# Fitting an antibody to acyl carrier protein

The surface this antibody Fv covers on acyl carrier protein is made of helices and adjoining loops, rich in acidic side chains with a few basic and nonpolar ones among them.

Target sequence: MSFEQRVKKVVAEQLDVSGDVDNNASFIDDLGADSLDTVELVMSLEEEFDCEIPDDQAENITTVQQAIDYVNNNL

Starting design: VH: QVQLQESGPGLVKPSQTLSLTCSFSGFPREIGGAGAGWIRQPSGKGLEWLAYISPRGKTDYNPSLKSRLTISKDTSKNQVSLKITSVTAADTAVYFCARILVNTVAYWGQGTLVTVSS VL: DIQMTQSTSSLSASVGDRVTITCRASQRIDGELAWYQQKPGKAVKLLIYYADDLRSGVPSRFSGSGSGTDYTLTISSLQQEDFATYFCQQHDSLPLTFGQGTKLEIK

Predicted structure:
């Protein structure tokens, strides 16, 4: 399974999203997250990929595509 | 250190409700932000997934037992609970609590034996 | 429901052996396959997920492979602490389902 598909599964689980997750979706604006949810989401990505995401980079991950890009570029 | 600790009655009589609690400690994330579930293993048999509760509290159940199962979270106590109604001898098993991420069991408890007997 | 089959219920081997344990799914699971190690008196451990992704802290002698319906766990040089029961699990869809287990015993 691709990193893109794995990221989407984590996002869907964390935010209880049904169906396909749009790559361009904003966690807050489109997927119903609040600011605490986005912190929890970044931490769940760290658990899924067995990695640490530095705080200054985590702050820039606000869309599904940004999460996919981070995982593709840093793993 | 990450720990999952099951707590249960040990012995339950047929037709009663089996109640189990799992306490989570040592995780960077509290259980309120994480997925959890329950799995059981009857003696000499395979593992059977029972229930899942999502980070936001959405529940999923094994269809074969769905009408008898209830999973819940108590985020203030960092605990997850399972109830199984109307138990029979077929419910005798070791019960494991689980931390579940994307349908994978990332962490298992040590298990607690529950025997259903008259 | 996706049925998971481990055709071998027990397997005997010696320290230093290369061991392969197999798992078959009743339908394609797209590599969403996990392996677990169970020992008496100890918590079950996740070894591998997504068929070949080794969990942090698991010794590198463990590896996974496979696709579609057929998957394997390999231990490249068996150690004394590896004698245990190994379960596969599909994580493609609910209900989550497990293989019956393969008990690895000392020869």
């Amino acid at each position: 399974m691709s990193f893109e598909q794995r990221v989407k599964k984590v996002v869907a689980e964390q935010l209880d999203v049904s169906g396909d997750v749009d790559n361009n979706a904003s966690f807050i604006d489109d997927l119903g997250a609040d600011s605490l949810d986005t912190v929890e989401l970044v931490m769940s990505l760290e658990e899924e990929f067995d990695c640490e995401i530095p705080d200054d980079q985590a702050e820039n991950i606000t869309t599904v595509q940004q999460a996919i890009d981070y995982v593709n570029n840093n793993l | 250190q990450v720990q999952l600790q099951e707590s249960g009655p040990g012995l339950v009589k047929p037709s009663q409700t089996l109640s189990l609690t799992c306490s989570f400690s040592g995780f960077p994330r509290e259980i309120g932000g994480a997925g959890a579930g329950w799995i059981r293993q009857p003696s000499g048999k395979g593992l059977e997934w029972l229930a899942y509760i999502s980070p936001r509290g959405k529940t999923d159940y094994n269809p074969s037992l769905k009408s008898r199962l209830t999973i819940s979270k108590d985020t203030s106590k960092n605990q997850v609970s399972l109830k199984i109604t109307s138990v029979t001898a077929a419910d005798t098993a070791v019960y494991f609590c689980a931390r579940i991420l994307v349908n994978t069991v990332a962490y298992w408890g040590q298990g607690t034996l529950v025997t259903v007997s008259s | 429901d996706i049925q998971m089959t481990q055709s071998t219920s027990s397997l005997s081997a010696s320290v230093g052996d290369r061991v392969t344990i197999t798992c078959r799914a009743s339908q394609r699971i797209d590599g969403e396959l996990a392996w677990y190690q169970q020992k008496p008196g100890k918590a079950v451990k996740l070894l591998i997920y997504y068929a070949d992704d080794l969990r942090s802290g698991v010794p590198s002698r463990f590896s996974g492979s496979g696709s579609g319906t057929d998957y394997t766990l390999t231990i490249s040089s068996l150690q004394q602490e590896d004698f245990a029961t190994y379960f596969c699990q599909q994580h493609d869809s609910l209900p989550l389902t497990f293989g019956q287990g393969t008990k690895l015993e000392i020869k």

Every structure and binding outcome here is a computed prediction, with no assay behind it. Numbering runs sequentially along each chain. Antibody residues are marked heavy-chain or light-chain, and unmarked residues are the target's. Each trial modifies the parent, the best design so far.

## Trial 1

What happens to binding with heavy-chain G33->T in CDR-H1?

Result: It is predicted to drop sharply, so the parent stays. The glycine's backbone hydrogen-bonds to Q14, while the variant cannot be placed reliably. Threonine's branched side chain may crowd this spot or restrict the loop.

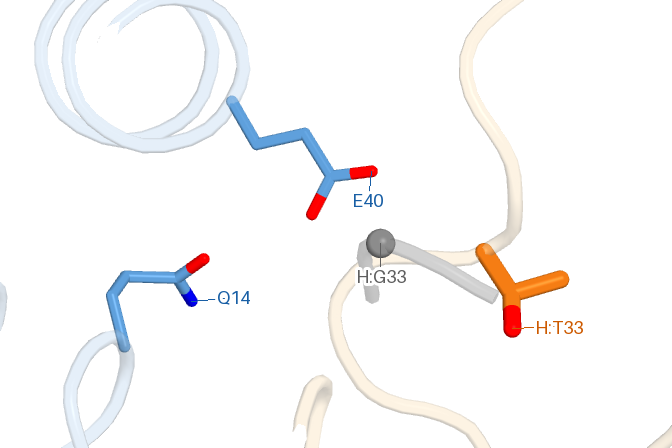
Heavy-chain G33->T near Q14 and E40, with the old residue gray, the new orange and the target's residues blue. Here and below, any dashes link polar atoms that lie close in one sampled model; a bond that most other predictions lack is treated as absent in the text.

## Trial 2

Could heavy-chain R56->I in CDR-H2 boost predicted affinity?

Result: No, it is predicted to reduce binding, and arginine stays. Arginine forms a salt bridge with D37, hydrogen-bonds to the L15 and G32 backbones, and lies against L15 and D16. The variant's pose is uncertain, but isoleucine's side chain offers neither charge nor hydrogen bonds.

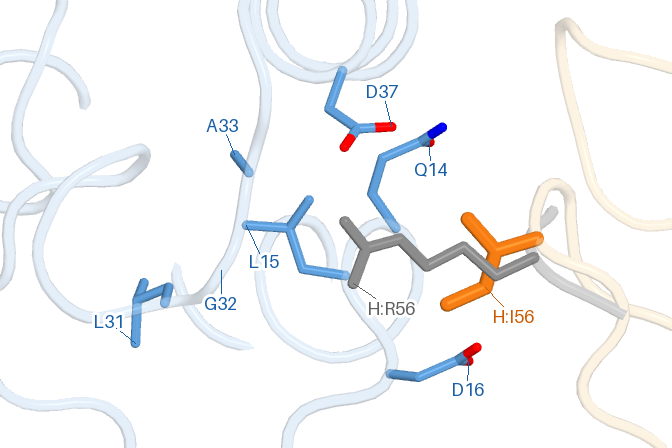
Heavy-chain R56->I laid onto the parent's pose, near L15, D16, G32 and D37.

## Trial 3

How would heavy-chain R29->T, R56->K and L101->G change engagement with the target?

Result: Predicted engagement weakens greatly, and none is kept. In the parent, heavy-chain R29 bridges to E40 and E47, heavy-chain R56 bridges to D37, and heavy-chain L101 rests on E47 and E48. Lysine retains a charge, whereas threonine and glycine give up long side chains. No dependable pose emerges, and the blame cannot be divided.

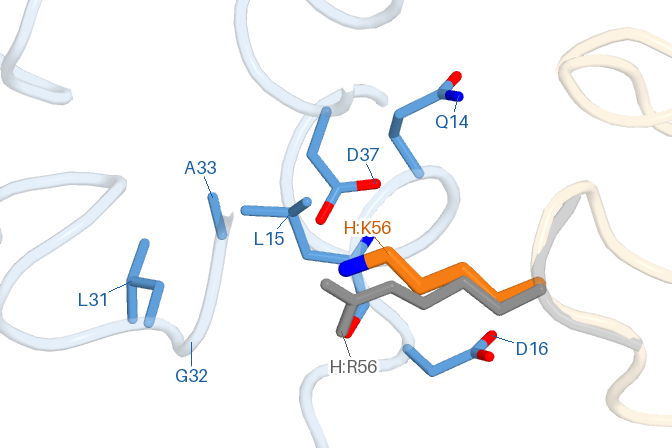
Heavy-chain R56->K laid onto the parent's pose, near L15, G32 and D37.

## Trial 4

What happens to binding with heavy-chain R56->Y and R99->A plus light-chain S56->K?

Result: It is expected to fall steeply, so the parent stands. The two arginines pair with D37 and E47, and the serine contacts D50. Removing both salt bridges plausibly hurts, though the replacements come together and the variant's placement is unclear.

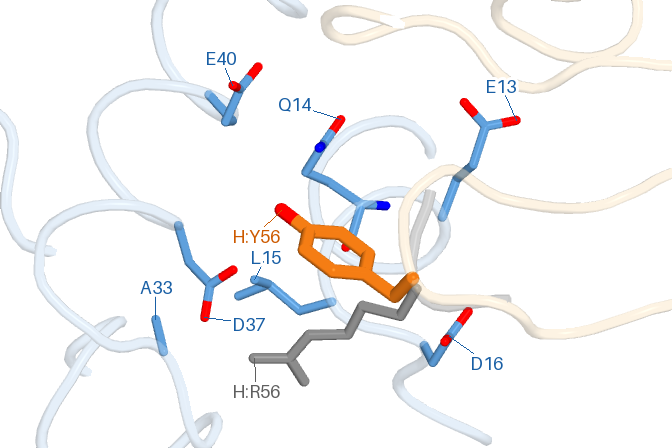
Heavy-chain R56->Y overlaid on the parent's pose, near L15, D16 and D37.

## Trial 5

Could light-chain Y49->F, in the framework, boost modelled affinity?

Result: No, modelled binding declines, and tyrosine stays. Phenylalanine lacks the hydroxyl that hydrogen-bonds to the E48 backbone. That bond probably matters, although no trustworthy pose of the variant confirms it.

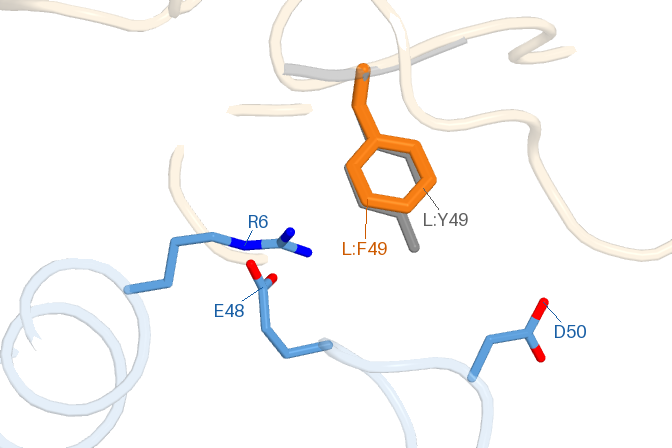
Light-chain Y49->F overlaid on the parent's pose, near R6, E48 and D50.

## Trial 6

How would light-chain S56->H in CDR-L2 change engagement?

Result: It is predicted to weaken engagement greatly and is dropped. Serine sits against D50 and hydrogen-bonds to it through its own backbone. The variant has no settled pose; perhaps a ring is too bulky here.

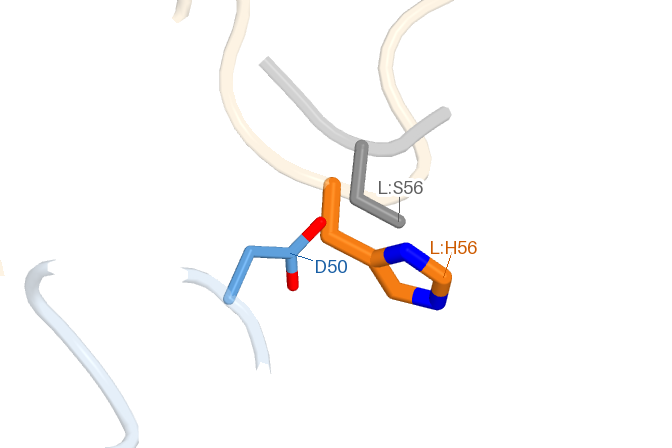
Light-chain S56->H beside D50.

## Trial 7

What happens to binding with heavy-chain P28->S and N103->L plus light-chain S93->R?

Result: It is predicted to rise sharply, and all three enter the parent. In CDR-H3, the asparagine only grazes E13, whereas leucine lies against K9 and makes a backbone hydrogen bond to E13. The new serine and arginine make no lasting target contact.

Elsewhere, hydrogen bonds appear between heavy-chain R29 and the E40 backbone, and between the heavy-chain V102 backbone and K9, while light-chain S56 loses its backbone bond to D50. Leucine meeting lysine's hydrocarbon stem may explain the gain, but no variant isolates it.

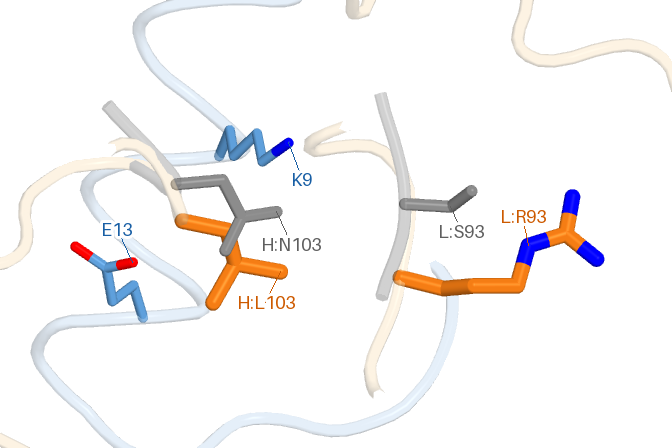
Heavy-chain N103->L and light-chain S93->R, with K9 and E13.

## Trial 8

Could heavy-chain R29->Y and G33->R plus light-chain D92->Y boost computed affinity?

Result: No, they are expected to reduce binding greatly and are discarded. Heavy-chain Y29 touches M43 and hydrogen-bonds to E47, but forfeits the salt bridges to E40 and E47. Heavy-chain R33 trades the Q14 bond for bridges to D37 and E40. Light-chain position 92 only brushes K9 either way. New salt bridges apparently need not repay those lost.

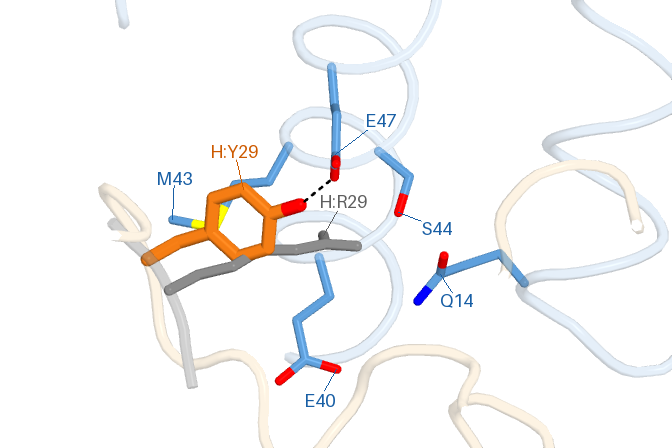
Heavy-chain R29->Y near E40, M43, S44 and E47.

## Trial 9

How would heavy-chain P55->S in CDR-H2 change engagement?

Result: Modelled engagement is much weaker, so proline stays. Its ring rests on Q14, whereas the variant cannot be positioned with confidence. Proline may also stiffen the loop that presents heavy-chain R56.

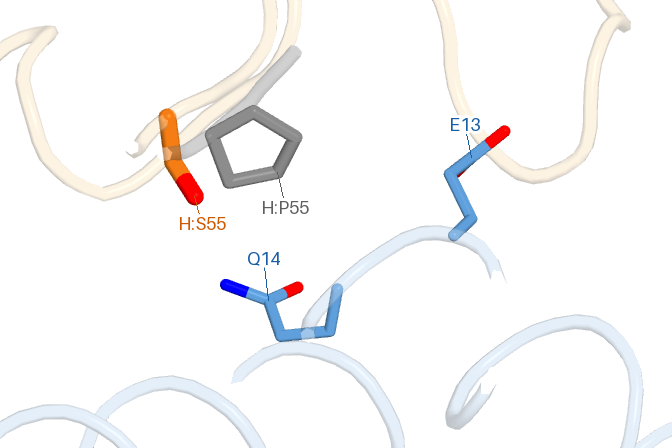
Heavy-chain P55->S laid onto the parent's pose, near E13 and Q14.

## Trial 10

What happens to binding with heavy-chain K58->N in CDR-H2?

Result: Computed binding goes far down, and lysine remains. Asparagine exchanges packing against D16 for a hydrogen bond, while heavy-chain R29 loses its salt bridge and hydrogen bond to E40. A long, positive side chain may suit this acidic neighbourhood better.

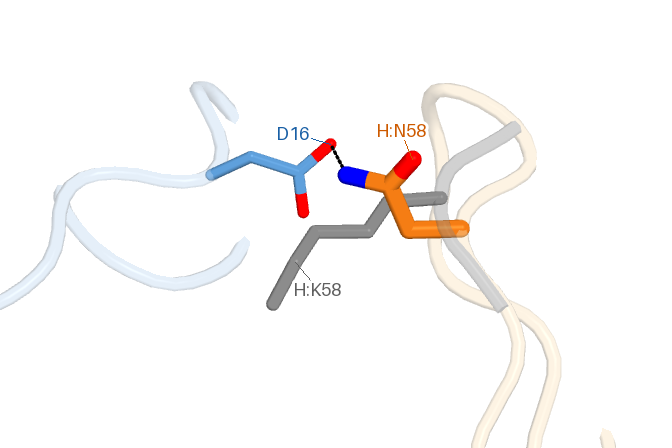
Heavy-chain K58->N beside D16.

## Trial 11

Could heavy-chain E30->P with light-chain D53->G and R55->K boost predicted affinity?

Result: Yes, they are predicted to boost binding, and all are carried forward. None of the new residues touches the target steadily. The light-chain D53 salt bridge to R6 disappears, as does a hydrogen bond from light-chain H91 to K9. Contacts therefore do not explain the gain, though shedding two negative charges might help against an acidic target.

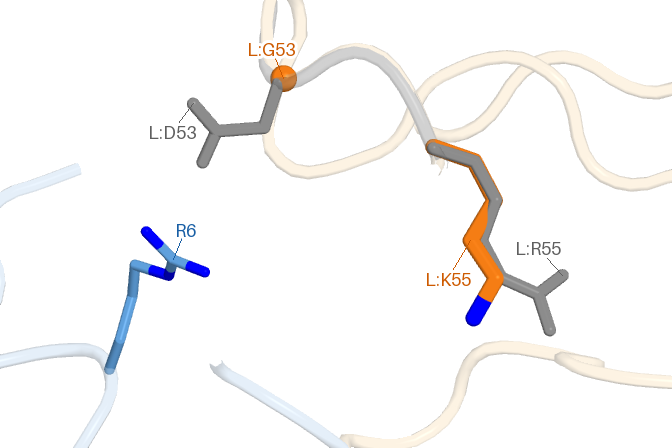
Light-chain D53->G and R55->K, with R6.

## Trial 12

How would heavy-chain V102->S in CDR-H3 change engagement?

Result: It is expected to weaken engagement, so valine stays. Valine nestles against K9 and V10. Serine keeps the backbone bond to E13 and adds hydrogen bonds to K9 and E48, but loses V10, and light-chain Y49 loses contacts with E48. Nonpolar packing seems worth more here than extra polar bonds.

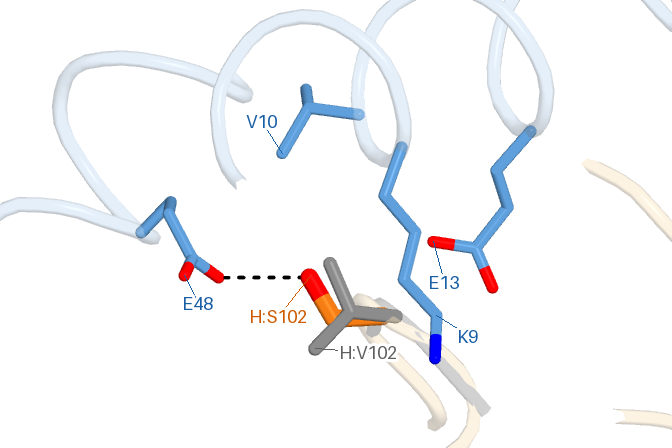
Heavy-chain V102->S among K9, V10, E13 and E48.

## Trial 13

What happens to binding with light-chain Y49->L, Y50->Q and S56->T?

Result: Modelled binding drops greatly, and the parent is retained. Leucine scarcely reaches E48, losing tyrosine's hydrogen bonds. Glutamine keeps M1 and R6 but loses K9, while threonine still bonds to D50. Light-chain K55 gains a salt bridge to D50, and heavy-chain R29 loses its bridge to E40. Removing both aromatic rings is a plausible cause.

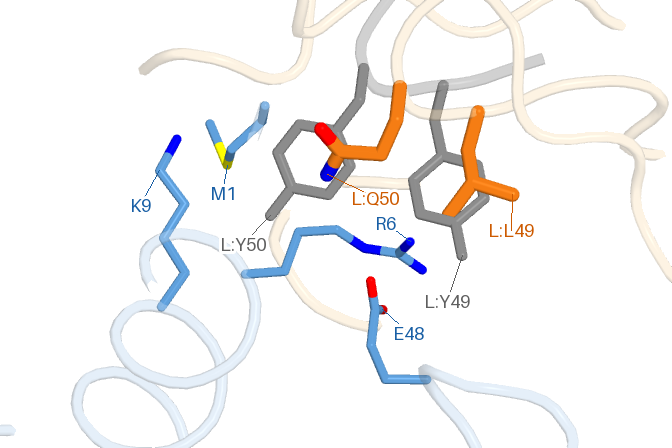
Light-chain Y50->Q and Y49->L near M1, R6, K9 and E48.

## Trial 14

Could heavy-chain R99->E and L101->N plus light-chain Y50->W boost computed affinity?

Result: No, predicted binding is far weaker, and none is kept. Glutamate puts a negative charge beside E47, where arginine makes a salt bridge. Asparagine only skims E47 and E48, where leucine packs. Tryptophan preserves tyrosine's contacts and adds a hydrogen bond to E48. Repulsion and lost packing probably outweigh that addition.

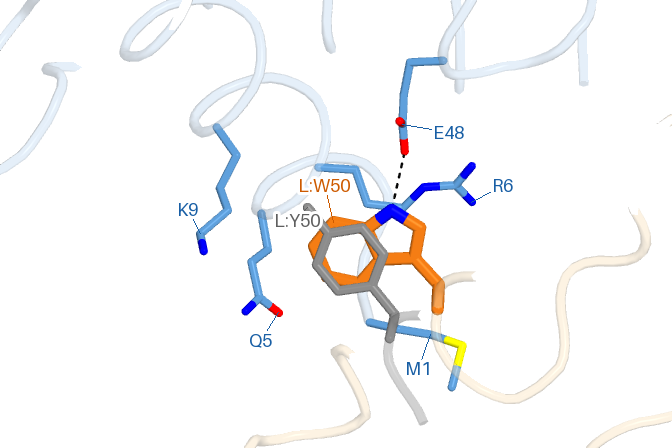
Light-chain Y50->W near M1, R6, K9 and E48.

## Trial 15

How would heavy-chain A34->I in CDR-H1 change engagement?

Result: It is predicted to strengthen engagement, and isoleucine is kept. Neither residue contacts the target consistently, and heavy-chain R29 loses its salt bridge to E47, so contacts leave the gain unexplained. The larger side chain might steady the loop from within.

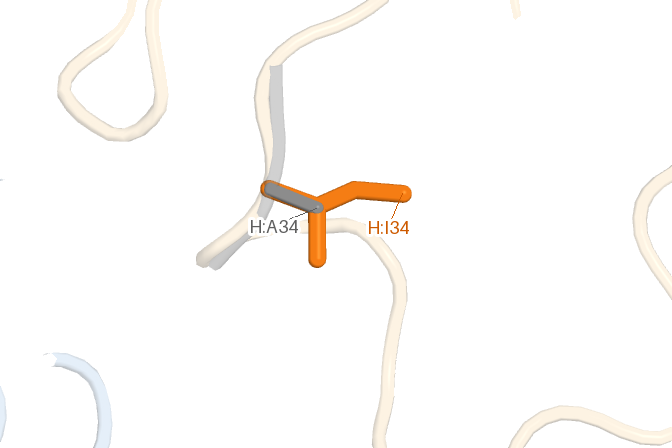
Heavy-chain A34->I, with no target residue close enough to draw.

## What this target wants

Trial 15 yields the best design overall, predicted to bind far better than the start. It carries heavy-chain P28->S, E30->P, A34->I and N103->L, and light-chain D53->G, R55->K and S93->R.

Final design: VH: QVQLQESGPGLVKPSQTLSLTCSFSGFSRPIGGIGAGWIRQPSGKGLEWLAYISPRGKTDYNPSLKSRLTISKDTSKNQVSLKITSVTAADTAVYFCARILVLTVAYWGQGTLVTVSS VL: DIQMTQSTSSLSASVGDRVTITCRASQRIDGELAWYQQKPGKAVKLLIYYADGLKSGVPSRFSGSGSGTDYTLTISSLQQEDFATYFCQQHDRLPLTFGQGTKLEIK

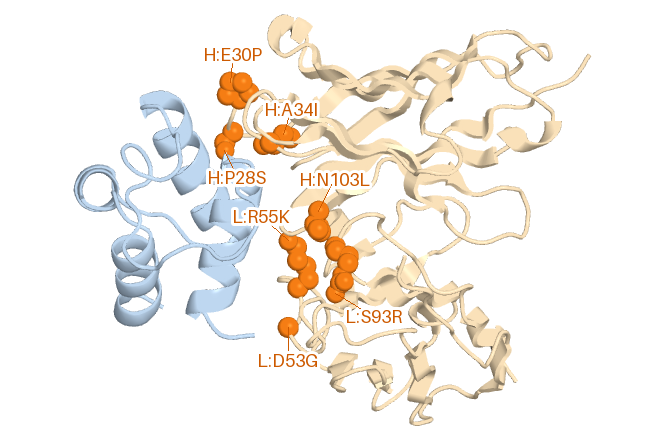
The final complex, target pale blue and binder pale orange, with side chains that differ from the start as orange spheres.

The predictions favor long, positive side chains facing the target's acids: heavy-chain R29 at E40, R56 at D37, K58 at D16 and R99 at E47. They favor nonpolar CDR-H3 residues, with heavy-chain L101 against E47 and E48, and heavy-chain V102 and L103 against K9, their backbones bonding to E13. Light-chain Y49 supplies a hydroxyl for E48, and light-chain Y50 a ring across M1, R6 and K9. Several of these preferences rest only on combined replacements.

The predictions also favor keeping heavy-chain G33 and light-chain S56 small, and heavy-chain P55 rigid. They argue against placing an acid beside E47, stripping the interface arginines, or trading established packing for an extra hydrogen bond.